# Nanobody variants against the sulfurtransferase TusA

Target, the bacterial sulfurtransferase TusA: MRTVDARGLSCPEPVILTKKALEAGESMYQILVDNPTAKENVTRFATHQGYKVSYKEESEDYILTLKK

Starting nanobody: QVQLQESGGGLVQPGSSLRLSCAASGFTFDKYIMHWVRQAPGKGPEWVSIITSKGGLINYATSVKGRFSISRDNPSKTLYLQMNSLRPEDSAVYYCARGKRGGYFWEERISYDYRGQGTQVTVSS

Structure prediction before any mutation:
């Protein structure tokens, strides 16, 4: 399992960090972000890369699950 | 100053249980992802488990899944690892580690910025 903590980062850093993590070519990742914009942007990027994206909320945070 | 102090290790027989604790201080514990990492003699660090700031995501290395349980108590700034059905291959120094912001957490690449001094777990007949 690969997890990326992108909370506290300003646009575009959550997507950049996600892109870098996806270079490992794993079939599943979890990405943590702390605002709706980052959630939407990481979701859009990961979907474009062929991942199914789901999320759940944890207080003010979003836990995104990326699955191929 | 960030401090992490592990306790609860010991020498036990196979099949036994142990509960490890990690007392945290010097930072806002409830804002950080926490990990357990272990290191056996002559081996590199092995990631064991992750728990998010409020416990919404919990995961384990495949080698301990179903036997180990991570938890945290944010008011007391304490991280726990319940270890059941212990095996000789679980013998290691166990460290709690604070997850690094902007970091990556996977079995061969563990991003943490602080860890404690560790507590020894030895499983032997």
């Amino acid at each position: 399992m690969r997890t990326v903590d992108a909370r506290g980062l300003s646009c575009p850093e959550p997507v950049i960090l996600t892109k870098k993590a996806l270079e490992a070519g794993e079939s599943m990742y979890q990405i943590l972000v702390d605002n709706p914009t980052a959630k939407e942007n990481v979701t859009r990027f990961a979907t474009h890369q062929g991942y199914k994206v789901s999320y759940k909320e944890e207080s003010e945070d979003y836990i995104l699950t990326l699955k191929k | 100053q960030v401090q992490l102090q592990e306790s609860g290790g010991g020498l036990v027989q196979p099949g036994s249980s142990l509960r490890l604790s990690c007392a945290a201080s010097g930072f806002t514990f409830d804002k950080y992802i926490m990990h357990w990492v272990r290191q056996a003699p002559g081996k590199g660090p092995e990631w064991v488990s992750i728990i998010t700031s409020k416990g919404g995501l919990i995961n384990y290395a495949t080698s301990v899944k179903g036997r180990f349980s991570i938890s945290r108590d944010n008011p007391s700034k304490t991280l726990y690892l319940q270890m059941n059905s212990l095996r000789p291959e679980d013998s290691a120094v166990y460290y709690c580690a604070r997850g690094k912001r902007g970091g990556y957490f996977w079995e061969e690449r563990i991003s943490y910025d602080y860890r404690g001094q560790g507590t020894q777990v030895t499983v032997s007949s």

The site spanned the target's N-terminal strand (Arg2 to Asp5), a helix carrying Leu17, Lys20 and Ala21, and a stretch of sheet around Gln30, Leu32, Glu58 and Ile63. The binder's CDR3 paired with the N-terminal strand through backbone hydrogen bonds, while CDR2 lay against the sheet. Residues are numbered sequentially along each chain, not by an antibody scheme.

All structures and outcomes here were computed, and none was measured in an assay.

## Round 1: Tyr104Lys

The Tyr104Lys form was predicted to grip the target more tightly and became the working design. In CDR3, the tyrosine had rested on the target's Val4, Leu17, Lys20 and Ala21. Lysine instead lay along target Leu9 and Leu17 and formed a salt bridge with Glu13, so it probably suited a hydrophobic patch with an acid at its edge. Elsewhere, binder Ile33 moved from target Asp5 and Leu32 to Arg7, and binder Ser53 switched its hydrogen bond from Arg7 to Glu58.

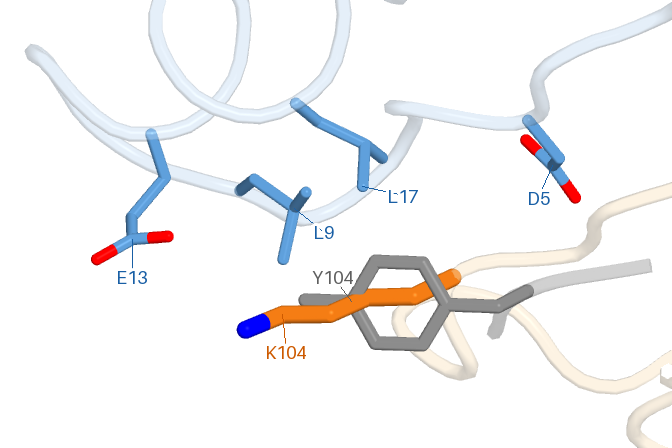
Tyr104Lys near target Asp5, Leu9, Glu13 and Leu17, with the old side chain gray, the new one orange and target residues blue. Dashes in these pictures mark polar contacts in a single prediction; the text follows the consensus of the predictions, so the two can differ.

## Round 2: Gly55Tyr + Arg101Asn

Following Gly55Tyr + Arg101Asn, predicted binding was far worse than for the working design, and the binder could not be placed reliably. Gly55 in CDR2 had made a backbone hydrogen bond to target Glu58. Arg101 in CDR3, although close to the like charge of target Arg7, had formed salt bridges with Asp34 and Asp61. A short, neutral asparagine cannot replace those, but either mutation could have been responsible.

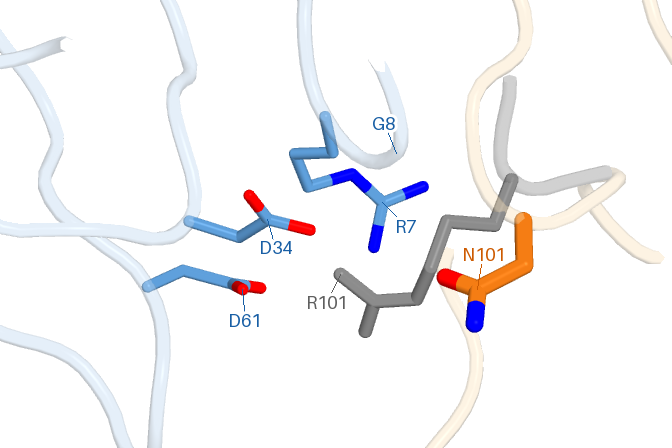
Arg101Asn, overlaid on the earlier pose, with target Arg7, Gly8, Asp34 and Asp61.

## Round 3: Lys104Phe

The Lys104Phe variant was predicted to bind the target worse. The ring returned to the tyrosine's old patch of target Val4, Leu17, Lys20 and Ala21, giving up Leu9 and the Glu13 salt bridge. Binder Ile33 and Ser53 also went back to their starting partners. Both aromatics thus seemed to encourage the same less favorable arrangement, and Lys104 stayed.

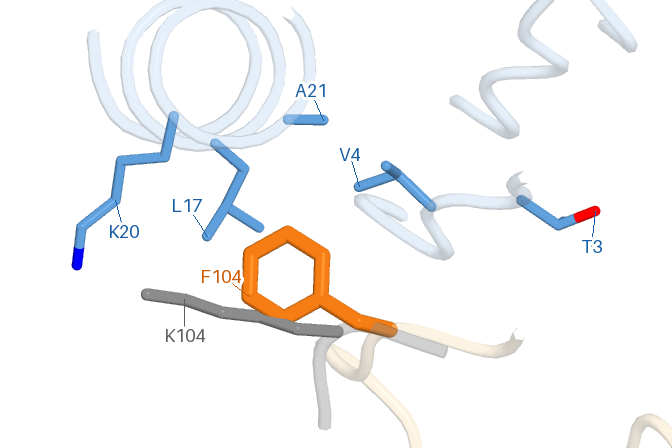
Lys104Phe beside target Val4, Leu17, Lys20 and Ala21.

## Round 4: Gly55Tyr + Trp106Ser

With Gly55Tyr + Trp106Ser in the binder, the complex was expected to be far less stable, and no dependable arrangement emerged. Trp106 in CDR3, initially against target Arg2, covered Leu17, Lys20 and Ala21 in the working design. Serine is too small to bury that helix face, though the tyrosine replacing binder Gly55 beside target Glu58 may have been just as damaging.

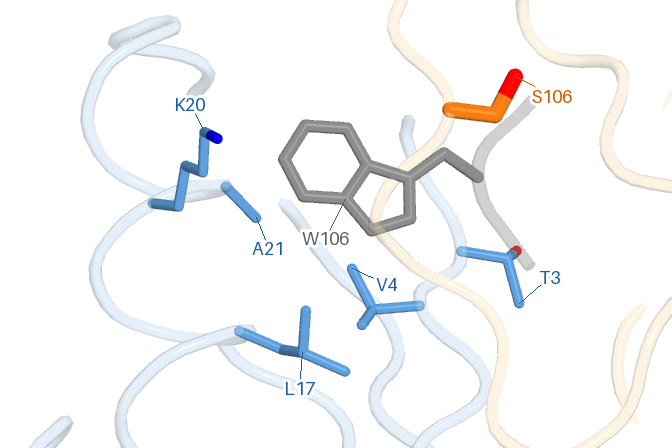
Trp106Ser with target Val4, Leu17, Lys20 and Ala21.

## Round 5: Leu57Phe

The Leu57Phe form was modelled as gripping far less tightly, with its position on the target uncertain. Leu57 in CDR2 had nestled among the target's Thr3, Gln30, Leu32 and Ile63. Phenylalanine is hydrophobic too, so the likely problem was shape: a larger, flat ring where a branched side chain had fitted.

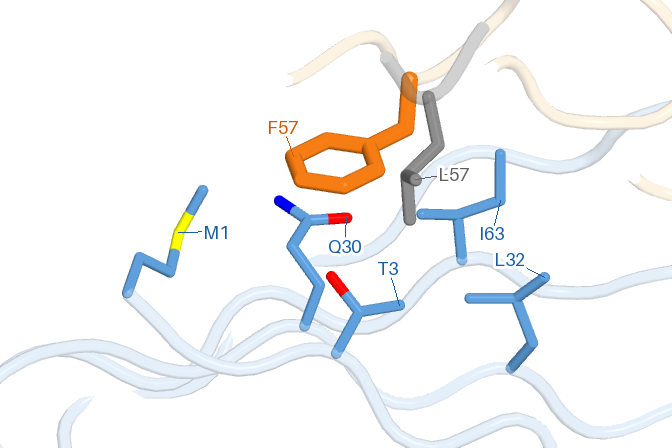
Leu57Phe among target Thr3, Gln30, Leu32 and Ile63.

## Round 6: Leu57His + Trp106Lys

After Leu57His + Trp106Lys, the target was predicted to be bound far worse, and no clear docking was found. Histidine put a polar ring where leucine had met target Leu32 and Ile63. Lysine replaced the aromatic cover on the helix and could have brought a like charge near target Lys20. Both packing sites plausibly suffered, in unknown proportions.

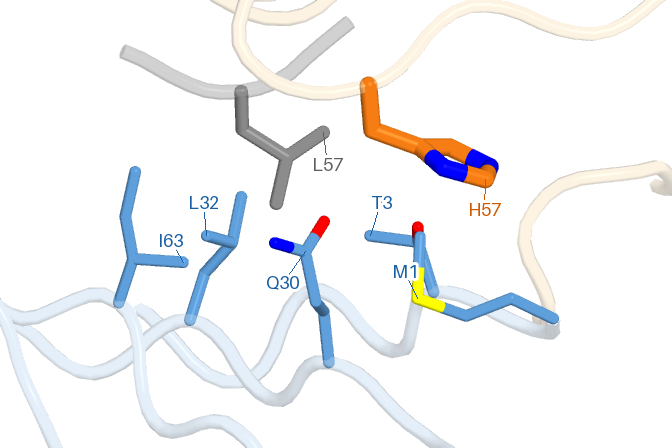
Leu57His with target Thr3, Gln30, Leu32 and Ile63.

## Round 7: Glu107Asp

The Glu107Asp variant was predicted to bind better and was carried forward. Glutamate at this CDR3 position had only leaned against target Arg2, whereas aspartate formed a salt bridge with it. The charge was unchanged, so the shorter side chain presumably presented its carboxylate at a better distance or angle. Binder Trp106 lost touch with target Ala21 along the way.

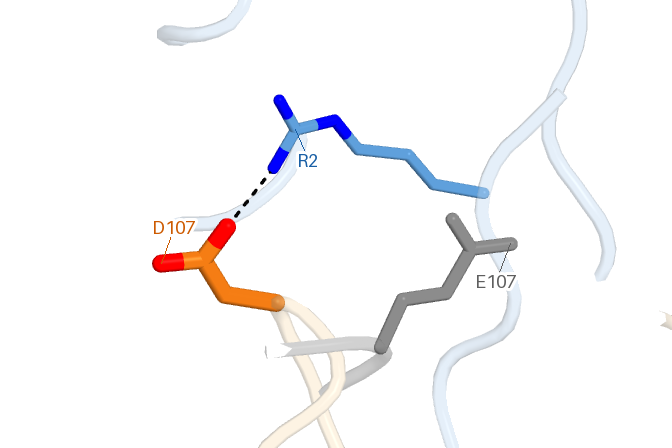
Glu107Asp next to target Arg2.

## Round 8: Trp106Phe

Once the binder acquired Trp106Phe, the computed complex was about as stable as before, and the working design kept tryptophan. Both rings covered target Leu17 and Lys20, with tryptophan also reaching Val4 and phenylalanine Ala21. In this background the helix face apparently accepted either aromatic.

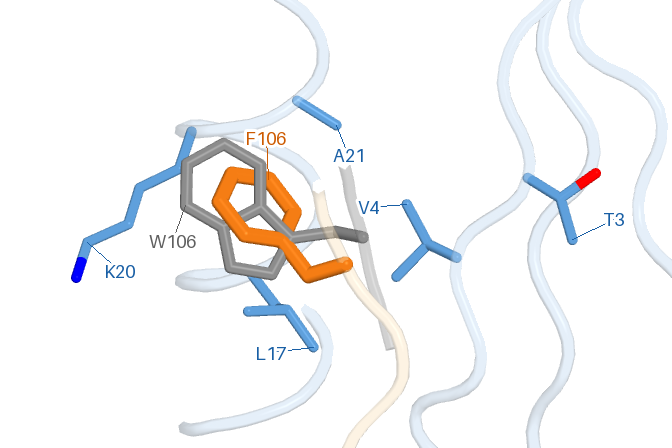
Trp106Phe against target Val4, Leu17, Lys20 and Ala21.

## Round 9: Gly55Tyr + Leu57Thr

The Gly55Tyr + Leu57Thr form had a far weaker predicted grip and no well-defined placement. Threonine, shorter and more polar than leucine, would fill less of the space by target Leu32 and Ile63. Tyrosine may also have distorted CDR2, since glycine allows backbone angles that other residues resist, but the two effects could not be separated.

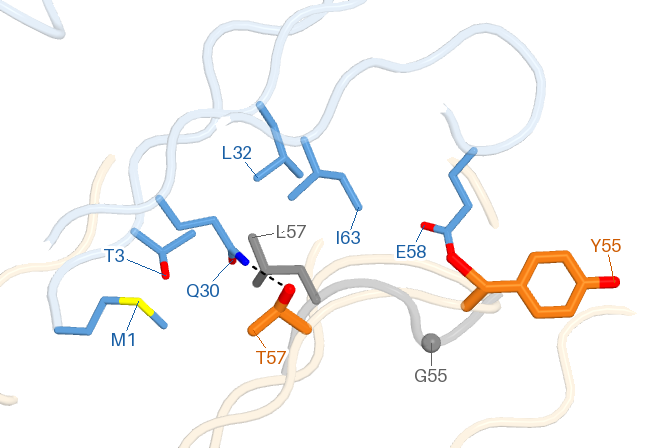
Gly55Tyr + Leu57Thr with target Thr3, Gln30, Leu32, Glu58 and Ile63.

## Round 10: Ser53Leu

Following Ser53Leu, computed binding fell far below that of the working design, and the geometry of the complex was unresolved. Ser53 in CDR2 had hydrogen-bonded to target Glu58 through both backbone and side chain. Leucine has no hydroxyl to offer that acid, which may have mattered in this background.

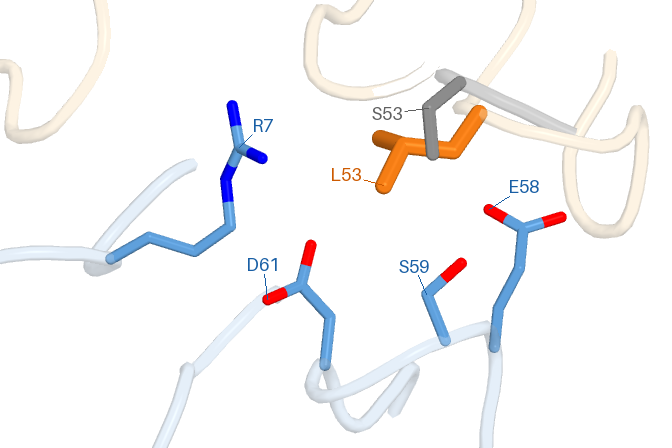
Ser53Leu near target Arg7, Glu58, Ser59 and Asp61.

## Round 11: Asn59Tyr

The Asn59Tyr variant was expected to bind far worse and could not be docked with confidence. The binder's Asn59, in CDR2, had hydrogen-bonded to target Thr3 and the backbone of Met1. A compact amide can donate and accept at short range, and tyrosine probably carried its hydroxyl too far out to substitute.

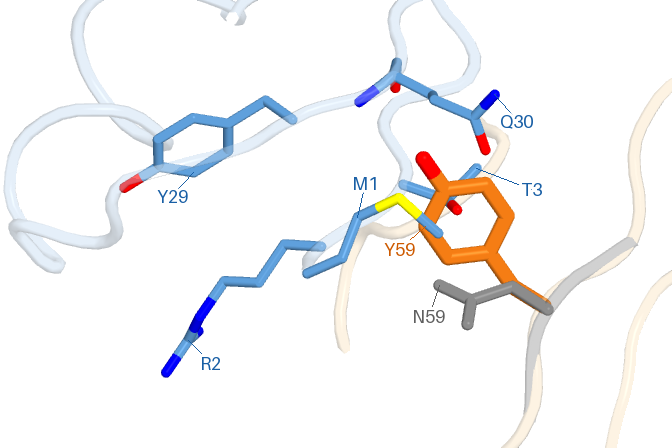
Asn59Tyr, overlaid on the earlier pose, with target Met1, Arg2, Thr3, Tyr29 and Gln30.

## Round 12: Lys104Arg

With Lys104Arg in place, the modelled complex was less stable. Arginine kept the positive charge but only grazed target Asp5 and Leu17, losing lysine's packing against Leu9 and its salt bridge to Glu13. Charge alone seemed insufficient, perhaps because the broad guanidinium group fitted less well than a slim lysine.

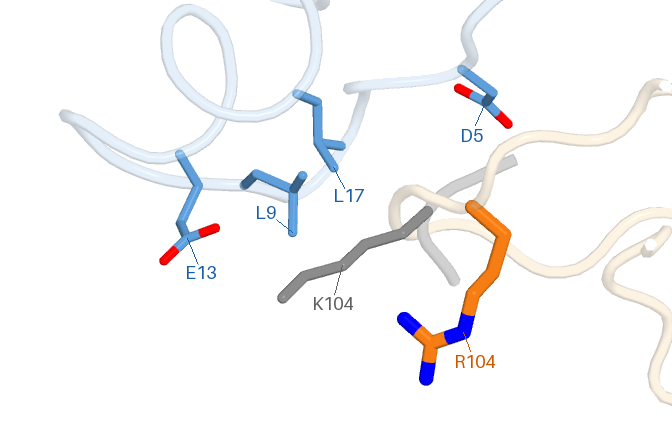
Lys104Arg with target Asp5, Leu9, Glu13 and Leu17.

## Round 13: Ser53Leu + Trp106Phe

The Ser53Leu + Trp106Phe form was predicted to grip more tightly, and both mutations entered the working design. Leu53 retained only the backbone hydrogen bond to target Glu58, while Phe106 covered target Leu17, Lys20 and Ala21 and let go of Val4.

Taken singly in this same background, the leucine had been very harmful and the phenylalanine roughly neutral. The gain therefore belonged to the pair, and the contacts did not explain why.

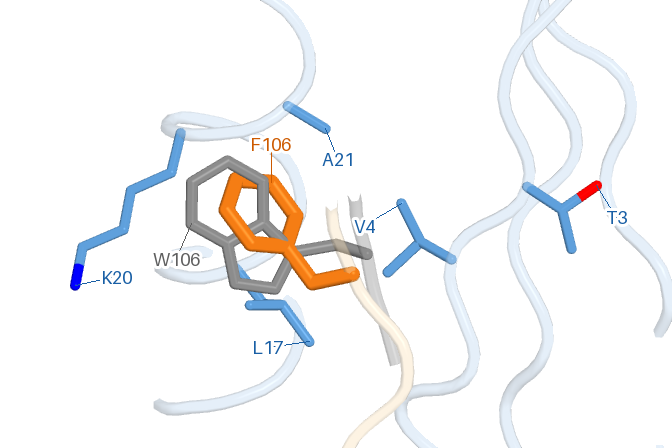
Trp106Phe beside target Thr3, Val4, Leu17, Lys20 and Ala21.

## Round 14: Asn59Leu

After Asn59Leu, the target was expected to be bound far worse, with no trustworthy model of the complex. Leucine is close to asparagine in size, but its side chain cannot hydrogen-bond to target Met1 or Thr3. Together with the tyrosine result, this suggested that the position needed both polarity and a short reach.

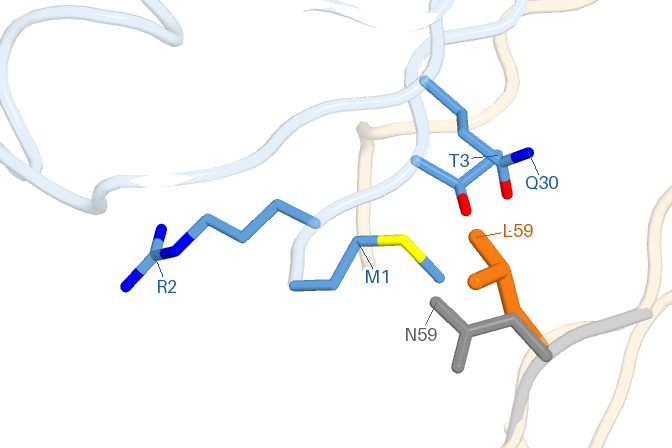
Asn59Leu, overlaid on the earlier pose, with target Met1, Arg2, Thr3 and Gln30.

## Round 15: Gly55Arg + Phe105Thr

The Gly55Arg + Phe105Thr variant was computed to bind far worse. Arg55 preserved the backbone hydrogen bond to target Glu58. In CDR3, Phe105 had lain over target Thr3 and Asp5 and paired with the Asp5 backbone, whereas threonine merely brushed Val4. A new contact between binder Asn59 and target Met1 did not compensate. The loosened strand pairing was the visible suspect, although a cost from the arginine could not be excluded.

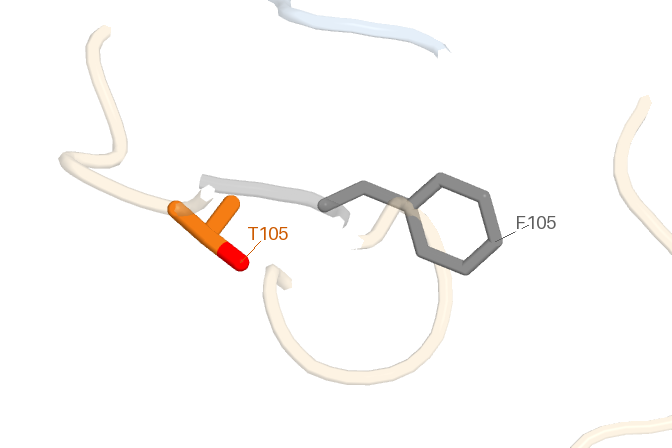
Phe105Thr, with no target residue close enough to be drawn.

## Round 16: Thr52His + Asp107Glu

When the binder acquired Thr52His + Asp107Glu, the complex was predicted to be more stable, and this became the working design. Thr52 in CDR2 had touched target Leu32 and hydrogen-bonded to Glu58. Histidine kept both interactions, packed against Glu58, Asp61 and Ile63, and added a hydrogen bond to Asp61. Glu107, the starting residue restored, gave up the salt bridge to target Arg2 and found no lasting partner.

Binder Leu53 traded its backbone bond to target Glu58 for contact with target Ser59, and binder Phe106 reached Val4. A polar ring plausibly suited this mixed hydrophobic and acidic surface, though histidine was not tested alone.

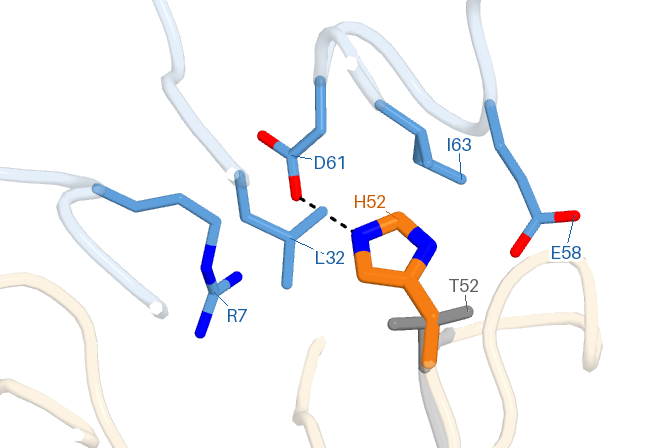
Thr52His among target Arg7, Leu32, Glu58, Asp61 and Ile63.

## Round 17: His52Ile

The His52Ile form was predicted to hold the target far less tightly and had no convincing orientation on it. Isoleucine might still pack against target Leu32 and Ile63, but it cannot hydrogen-bond to Glu58 or Asp61. Threonine and histidine had both engaged Glu58, so a polar group here appeared important.

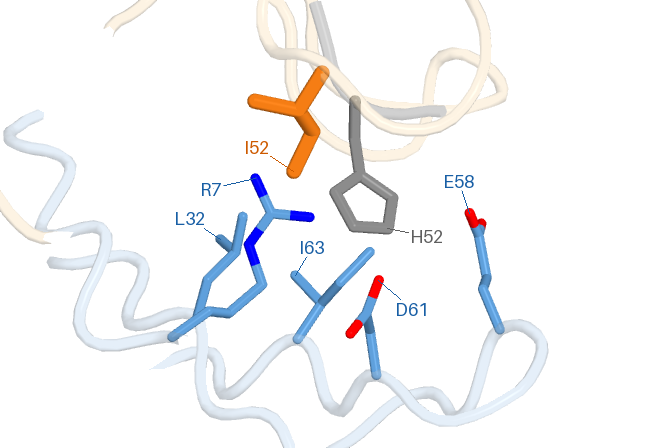
His52Ile with target Arg7, Leu32, Glu58, Asp61 and Ile63.

## Round 18: Arg101Tyr + Gly102Phe

Following Arg101Tyr + Gly102Phe, modelled binding was far worse and the binder's placement doubtful. Tyrosine removed the charge that had paired with target Asp34 and Asp61. Gly102 had made a main-chain hydrogen bond with target Arg7, a close approach that a bulky ring could obstruct. Either change might have unseated CDR3.

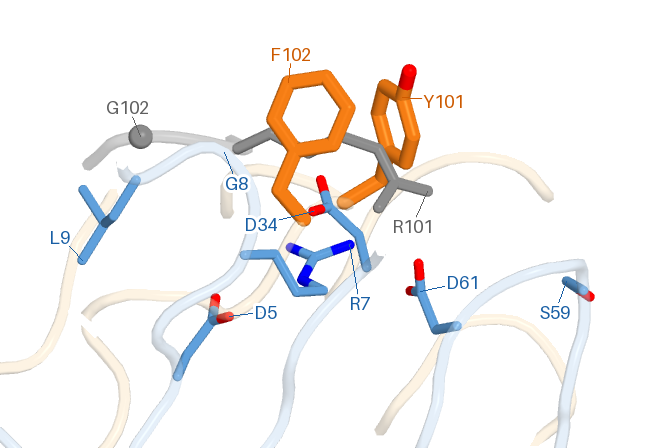
Arg101Tyr + Gly102Phe, overlaid on the earlier pose, with target Asp5, Arg7, Gly8, Asp34 and Asp61.

## Round 19: Asn59Val + Gly102Gln

The Asn59Val + Gly102Gln variant was predicted to bind far worse, without a credible binding mode. Valine, like leucine before it, had no side-chain hydrogen bonds for target Met1 and Thr3. Glutamine may also have crowded the backbone contact with target Arg7, but its share of the loss was unknown.

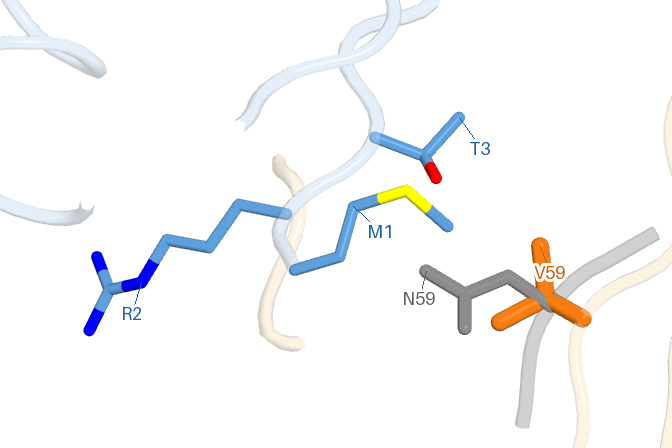
Asn59Val near target Met1, Arg2 and Thr3.

## The final design and what TusA wants

The best design overall came from round 16, and its predicted binding was far better than that of the start. It carried Thr52His + Ser53Leu + Tyr104Lys + Trp106Phe, and its interface was modelled with confidence.

Final sequence: QVQLQESGGGLVQPGSSLRLSCAASGFTFDKYIMHWVRQAPGKGPEWVSIIHLKGGLINYATSVKGRFSISRDNPSKTLYLQMNSLRPEDSAVYYCARGKRGGKFFEERISYDYRGQGTQVTVSS

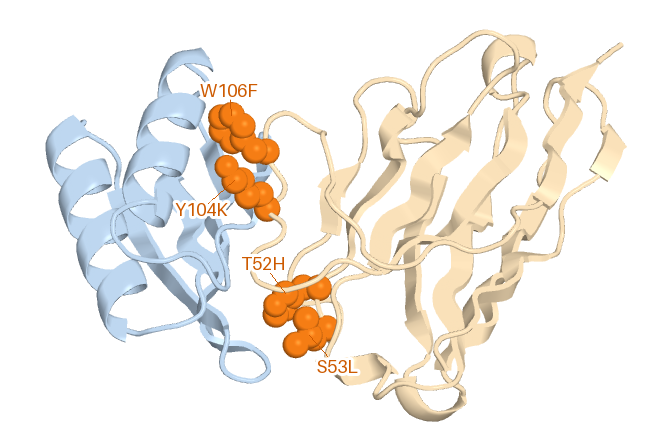
The whole final complex, with the target pale blue, the binder pale orange and the side chains that differ from the start as orange spheres.

In the binder's CDR2, the predictions favored a hydrogen-bonding residue at 52, with histidine reaching both target Glu58 and Asp61. They also favored leucine at 57 against the sheet and asparagine at 59 for the target's N-terminus. Leucine at 53 was favored only together with phenylalanine at 106.

In CDR3, they favored lysine at 104 along target Leu9 and Leu17, although its Glu13 salt bridge was absent from the final model. The best design also had Arg101 facing target Asp34 and Asp61, Phe105 on the N-terminal strand and an aromatic at 106 on the helix. Aspartate at 107 helped on its own but was not essential.

The predictions argued against isoleucine at binder position 52, rings at 57, hydrophobic or bulky residues at 59, and aromatics or arginine at 104. Every variant that replaced Gly55, Arg101, Gly102 or Phe105, or removed the ring at 106, also fared far worse. Those mutations always came in pairs, so keeping each feature is a precaution rather than a demonstrated requirement.